The target is the XisI protein from an unclassified Limnothrix.

Target sequence: MAGDVNFRQAIQTVFQRYVGLARTDRGVELIAVCDGETGNYLLMNVGWSGRDRIHSVVVHLRAIGEQIRVEWNGTDTLIDDLIELGLREEDFVPASARSPLSAIAG

Starting nanobody, numbered sequentially along the chain: QVQLAETGGGLVQPGGARTLSCAASESIQLILKMGWYRQAPGKPRELVAEIGILGRTKYGDSLKGRFTISRDNAANTVNLQMNNLAPEDTALYYCNAEVLRVDGFESYWGQGTQVTVSS

Structures here are computed rather than measured, as is every verdict on whether a mutation strengthens, weakens or preserves binding.

The first mutant, p.Glu98Lys + p.Leu100Phe + p.Val102Leu, is predicted to bind far more weakly than the starting design and is discarded. In the original CDR3, Glu98 lies near the like charge of target Asp76, Leu100 rests against target Leu30 and Val58, and Val102 meets target Val28. The mutant cannot be placed reliably on the target. Lysine should suit an acidic neighbour, so crowding by the two larger hydrophobic residues is a plausible, though unisolated, cause.

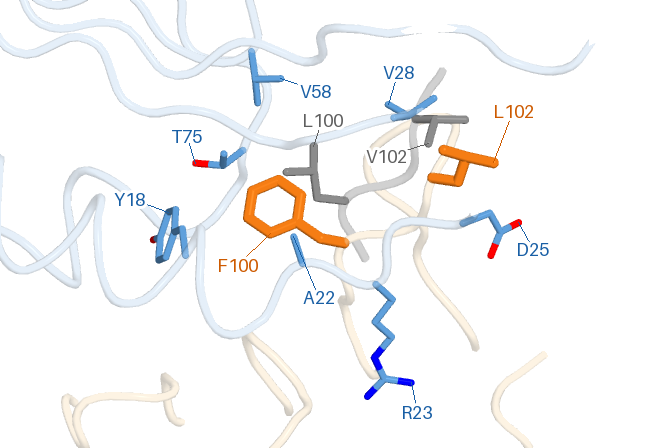
Binder p.Val102Leu and p.Leu100Phe near target Val28 and Val58, with old side chains in gray, new ones in orange and target residues in blue. Here and below, any dashes link polar atoms that lie close in one sampled model; the description keeps to bonds found in a majority of the models.

With p.Gln29Arg in CDR1, predicted affinity rises, making this the best design so far. Arginine preserves the glutamine's main-chain hydrogen bond with target Arg23 and adds hydrogen bonds to target Asn45 and the backbone of target Glu29. Its long side chain, tipped with several donors, probably reaches acceptors that glutamine cannot.

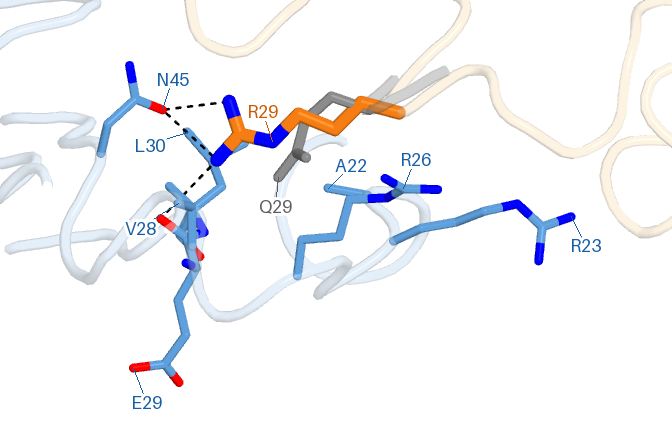
Binder p.Gln29Arg among target Arg23, Glu29 and Asn45.

Built on that design, p.Ile28Tyr + p.Leu32Ile + p.Arg56Phe underperforms in silico and is not kept. Binder Tyr28 hydrogen-bonds to target Arg23, which isoleucine only grazed, and Phe56 extends the contact with target Glu84 to Leu85. However, binder position 32 loses target Thr77, and binder Ile53 loses both its backbone hydrogen bond and its packing with target Arg17. These losses may outweigh the gains.

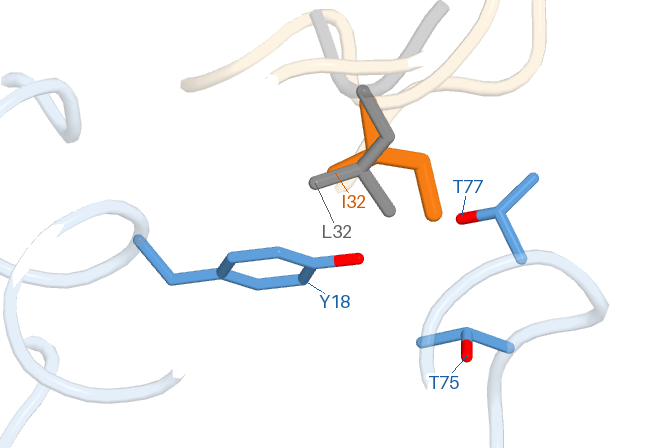
Binder p.Leu32Ile beside target Tyr18, Thr75 and Thr77.

The predicted effect of p.Leu32Phe alone is strongly negative, so leucine stays. This CDR1 residue nestles against target Tyr18, Thr75 and Thr77, whereas the phenylalanine mutant yields no trustworthy complex. With the surrounding binder residues as they stand, the larger, rigid ring may be hard to accommodate.

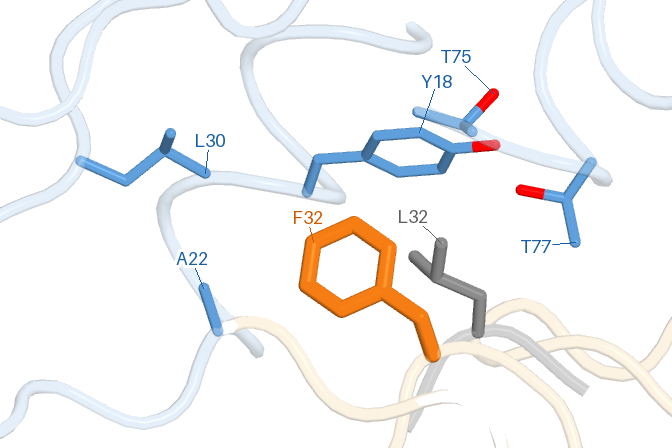
Binder p.Leu32Phe with target Tyr18, Ala22, Thr75 and Thr77.

Predicted affinity falls steeply for p.Leu32Ile + p.Ile53Leu + p.Leu100Phe, which is set aside. Beforehand, binder Leu32 and Ile53 both lean on target Tyr18, Ile53 also touches target Arg17 and Leu21, and Leu100 covers target Leu30 and Val58. Afterwards, no dependable binding mode emerges. All three sites remain hydrophobic, which suggests that side-chain shape matters, although the blame cannot be apportioned.

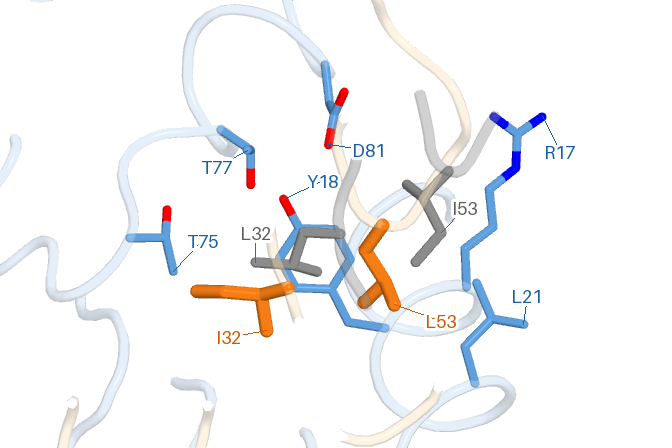
Binder p.Ile53Leu and p.Leu32Ile around target Arg17, Tyr18, Leu21 and Thr75.

The CDR3 mutant p.Glu98Lys + p.Phe105Tyr outperforms the best design so far in silico, and both mutations are carried forward. Binder Glu98 only skirted target Asp76, but Lys98 forms a salt bridge with it. Binder Tyr105 still lies against target Thr75 and Asp76, giving up Thr77 while adding a hydrogen bond to Asp76. Binder Lys33 also pairs with that aspartate, though Ile53 loses its hydrogen bond to target Arg17. Better partners for the carboxylate probably explain the gain, and Lys98 now seems an unlikely culprit in the first mutant.

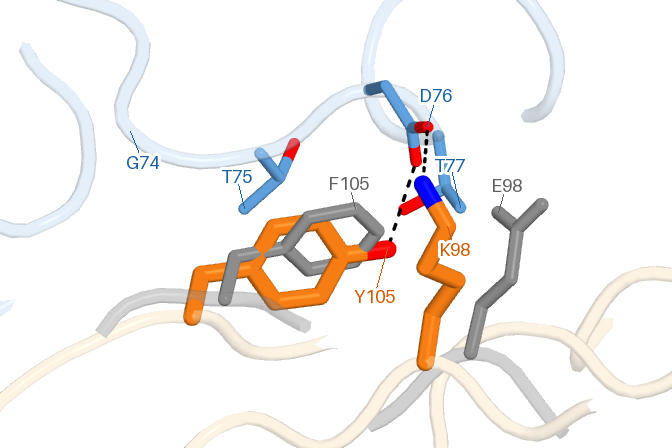
Binder p.Phe105Tyr and p.Glu98Lys along the target loop from Gly74 to Thr77.

Next, p.Leu32Phe + p.Lys33Thr + p.Val102Arg is predicted to boost binding and becomes the best design so far. Binder Phe32 retains target Tyr18 and Thr75, while target Thr77 is now met by binder Ile53. Binder Thr33 hydrogen-bonds to target Asp76, which loses its salt bridges to both binder lysines. Binder position 102 trades packing against target Val28 for backbone hydrogen bonds to target Asn45 and Ser56. Since phenylalanine alone was strongly disfavoured, its effect evidently depends on context. Perhaps the smaller Thr33 makes room for the ring, but Arg102 could also contribute.

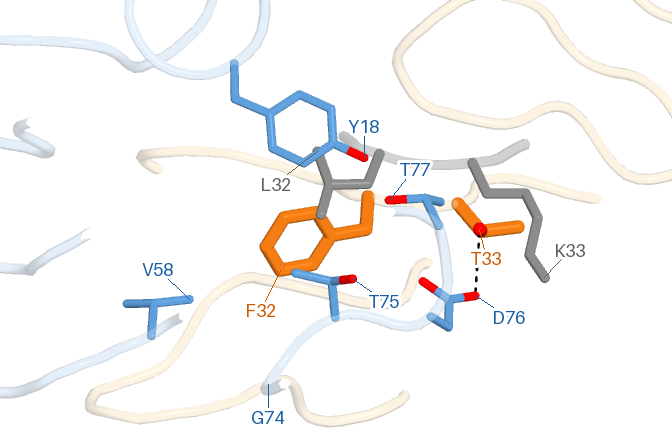
Binder p.Leu32Phe and p.Lys33Thr facing target Tyr18, Thr75, Asp76 and Thr77.

Predicted affinity is essentially unchanged by p.Tyr105Ser, and tyrosine is retained. Serine gives up the ring's contacts with target Thr75 and Asp76, but preserves the main-chain hydrogen bond with target Gly74 and also bonds to that backbone through its hydroxyl. Binder Leu100 meanwhile regains contact with target Leu30. These gains may offset the missing ring.

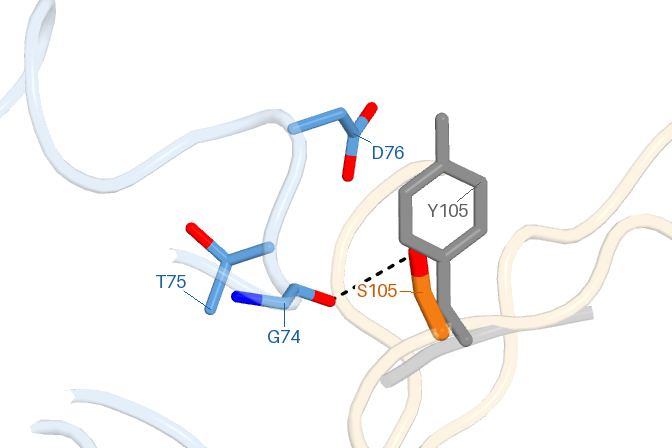
Binder p.Tyr105Ser next to target Gly74, Thr75 and Asp76.

In CDR1, p.Arg29Thr + p.Leu30Trp is predicted to diminish binding greatly and is dropped. Binder Arg29 engaged target Arg23, Val28 and Asn45, whereas threonine makes no lasting contact. Tryptophan covers more surface than leucine, adding target Tyr18 and Leu30 to Leu21 and Ala22. Yet binder Glu26 and Arg101 lose their backbone hydrogen bonds to target Arg23 and Asn45, respectively. The extra hydrophobic contact apparently cannot replace this polar network.

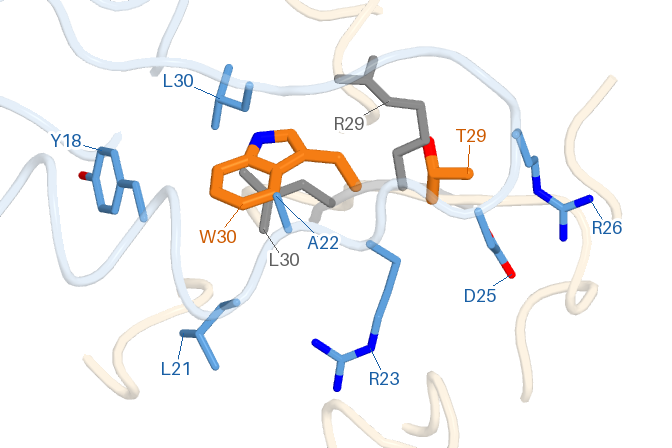
Binder p.Leu30Trp and p.Arg29Thr near target Tyr18, Leu21, Ala22 and Arg23.

The mutant p.Gly104Thr performs about as well in silico as the best design so far and is not adopted. Glycine in CDR3 scarcely reaches target Gly74, while threonine sits against it and hydrogen-bonds to its backbone. The contacts do not explain why this brings no predicted benefit.

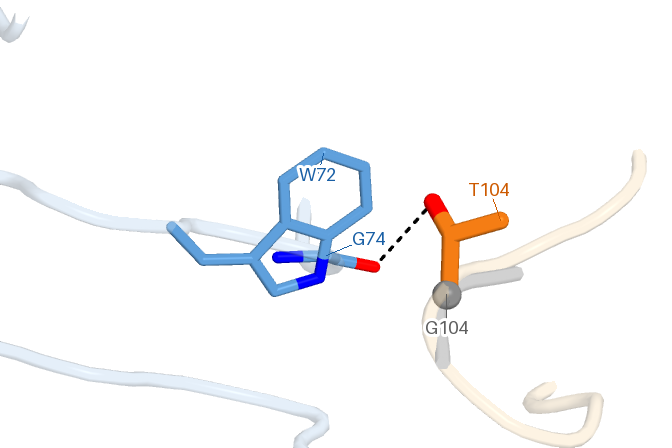
Binder p.Gly104Thr beside target Trp72 and Gly74.

With p.Ile53Tyr in CDR2, predicted affinity falls sharply, and isoleucine stays. Tyrosine keeps the contacts with target Tyr18 and Leu21, loses Thr77 and hydrogen-bonds to the backbone of target Ala22. Binder Arg56 gains bonds to target Thr77 and Asp81, but binder Glu26 and Arg29 both lose their hydrogen bonds to target Arg23. The bulky ring seems to shift the binder at the expense of CDR1.

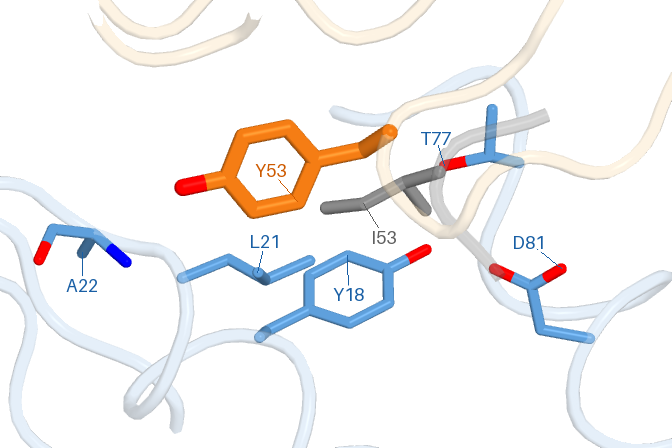
Binder p.Ile53Tyr among target Tyr18, Leu21, Ala22 and Thr77.

The combination p.Arg29Ile + p.Phe32Ile + p.Thr33Tyr badly underperforms in silico and is rejected. It removes the binder side chains that hydrogen-bond to target Asn45 and Asp76, along with the ring lying against target Tyr18 and Thr75. The resulting placement is too uncertain to interpret, and any of these CDR1 mutations could be responsible.

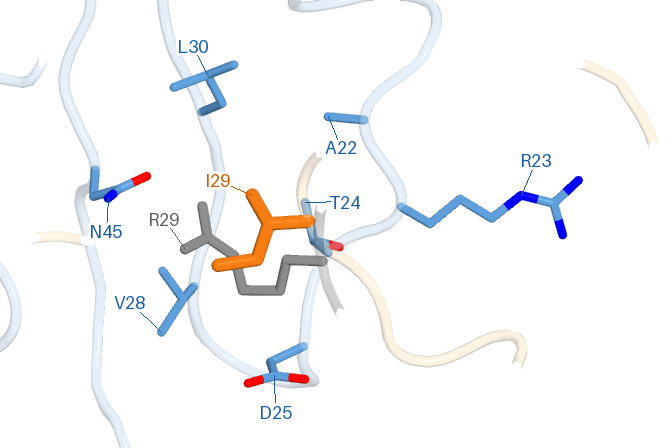
Binder p.Arg29Ile with target Arg23, Val28 and Asn45.

The single mutant p.Arg56Trp is predicted to bind much more weakly, so arginine remains. From CDR2, Arg56 lies along target Asp80 and forms a salt bridge with target Glu84. Tryptophan merely brushes target Asp81 and Glu84, and binder Arg29 slips off target Val28. This acidic helix face probably suits a flexible cation better than a large neutral ring.

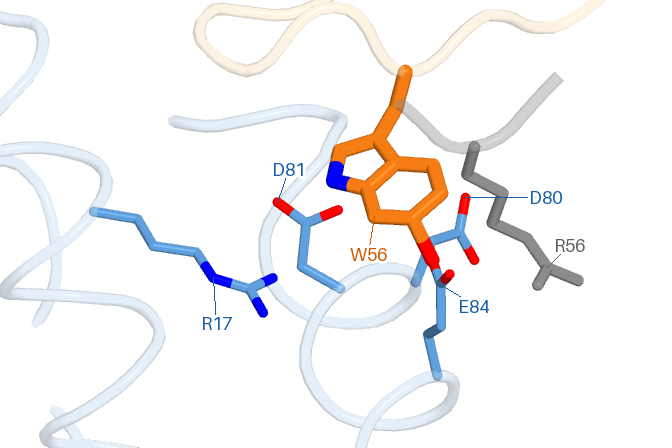
Binder p.Arg56Trp opposite target Asp80, Asp81 and Glu84.

For p.Arg29Tyr + p.Gly104Leu, the predicted effect is strongly negative, and neither mutation is kept. Binder Tyr29 rests on target Asn45 without arginine's hydrogen bonds, and Leu104 finds no stable partner. Binder Glu26 exchanges its bond to target Arg23 for a salt bridge with target Arg26, while binder Ile53 and Lys98 lose their packing with target Thr77 and Asp76. The disturbance thus appears to reach all three CDRs.

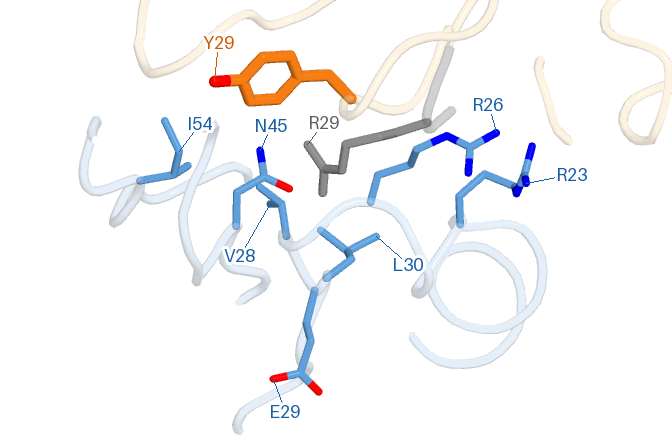
Binder p.Arg29Tyr near target Arg23, Arg26, Val28 and Asn45.

A large fall in predicted affinity follows p.Ile53Leu + p.Leu54Tyr + p.Arg102Glu, leaving the best design so far in place. Binder Ile53 and Leu54 together cover target Arg17, Tyr18, Leu21, Thr77 and Asp81, and Arg102 makes backbone hydrogen bonds to target Asn45 and Ser56. The mutant has no well-defined position on the target. Either the reshaped CDR2 or the charge reversal in CDR3 might account for this.

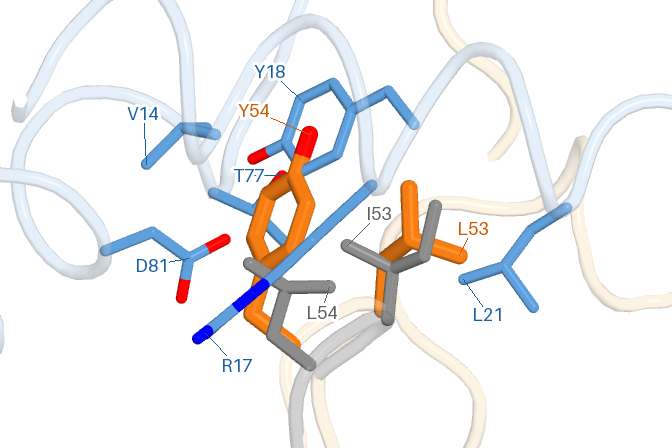
Binder p.Leu54Tyr and p.Ile53Leu, with the mutant overlaid on the earlier design's pose, near target Arg17, Tyr18, Leu21 and Asp81.

The pair p.Arg29Asn + p.Leu54Lys is predicted to diminish binding severely and is discarded. No reliable complex is available to show why. Asparagine is polar but may be too short to reproduce arginine's contacts with target Val28 and Asn45. Lysine might pair with target Asp81, but it also puts a positive charge where leucine lay against target Arg17 and Tyr18.

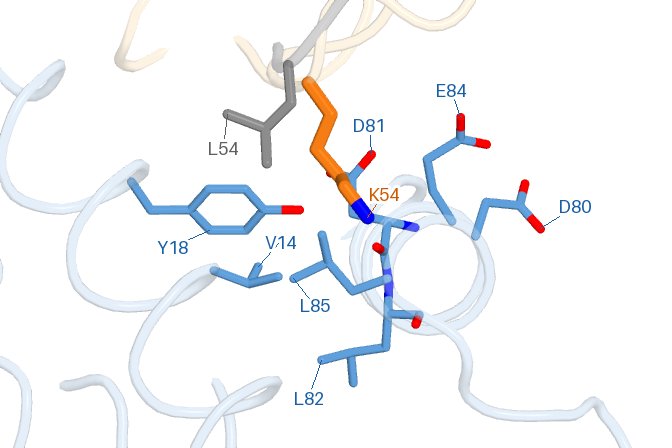
Binder p.Leu54Lys, with the mutant superposed on the earlier design's pose, beside target Tyr18, Asp81 and Glu84.

On its own, p.Arg29Leu underperforms by a wide margin in silico and is not retained. Leucine could in principle take over arginine's packing against target Val28, but its side chain cannot hydrogen-bond to target Asn45, and the mutant settles into no credible arrangement. Because nothing else is mutated, this suggests that hydrophobic contact is insufficient at binder position 29.

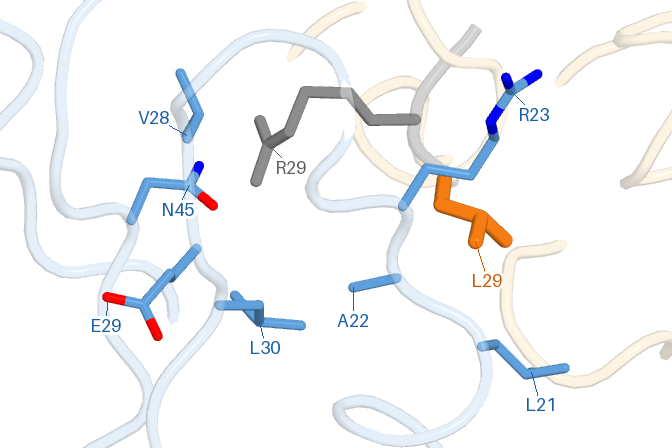
Binder p.Arg29Leu among target Arg23, Val28, Glu29 and Asn45.

The mutant p.Arg29Phe + p.Asp103Glu is predicted to bind far more weakly and is set aside. Binder Phe29 loses arginine's hydrogen bonds and only skims target Asn45 and Ile54. Binder Glu103 hardly meets target Trp72, with which aspartate had both packing and a backbone hydrogen bond. Binder Leu30 also leaves target Leu21 and Ala22. A restored salt bridge between binder Lys98 and target Asp76 apparently cannot compensate.

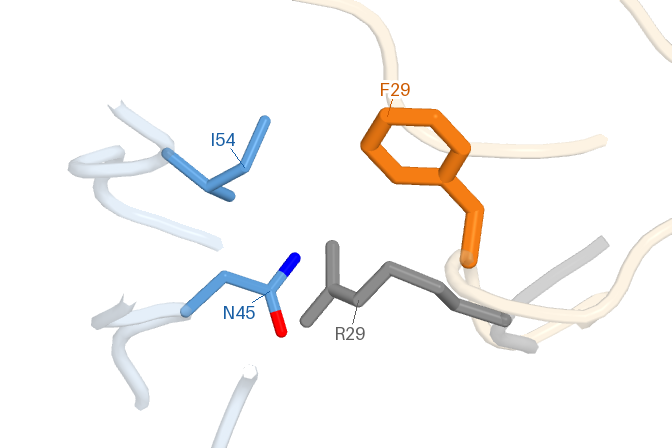
Binder p.Arg29Phe, with the old binder overlaid on the new pose, near target Asn45 and Ile54.

The best design overall carries p.Gln29Arg + p.Leu32Phe + p.Lys33Thr + p.Glu98Lys + p.Val102Arg + p.Phe105Tyr. It is predicted to bind far more tightly than the starting nanobody, through a confidently modelled interface.

Final sequence: QVQLAETGGGLVQPGGARTLSCAASESIRLIFTMGWYRQAPGKPRELVAEIGILGRTKYGDSLKGRFTISRDNAANTVNLQMNNLAPEDTALYYCNAKVLRRDGYESYWGQGTQVTVSS

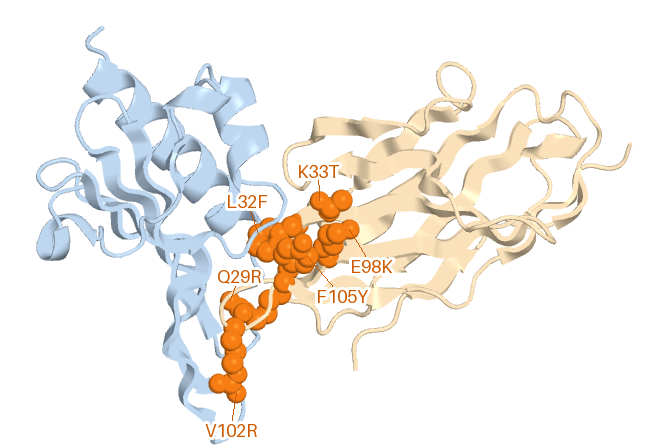
The whole final complex, with the target in pale blue, the binder in pale orange and side chains that differ from the start as orange spheres.

Against XisI, the predictions favour a hydrophobic centre flanked by polar anchors. The best-supported anchor is binder Arg29, which engages target Arg23, Val28 and Asn45; every mutant that replaces it fares much worse, although only leucine is tested alone. Binder Leu30, Phe32, Ile53 and Leu54 cover the target helix around Tyr18 and Leu21, with Phe32 favoured only in the company of Thr33 and Arg102. Binder Arg56 supplies a positive charge for target Glu84.

Around target Asp76, the predictions favour hydrogen-bond donors and positive charge, provided by binder Thr33, Lys98 and Tyr105. CDR3 residues 101 to 103 and 105 add backbone hydrogen bonds to target Asn45, Ser56, Trp72 and Gly74, and the binder tolerates threonine at 104 or serine at 105. The predictions argue against short or hydrophobic residues at binder position 29, aromatic rings at 53 and 56 and, more tentatively, leucine at 53 and phenylalanine at 100, both tested only in combinations. They also disfavour new contacts that come at the cost of CDR1's hydrogen bonds to target Arg23.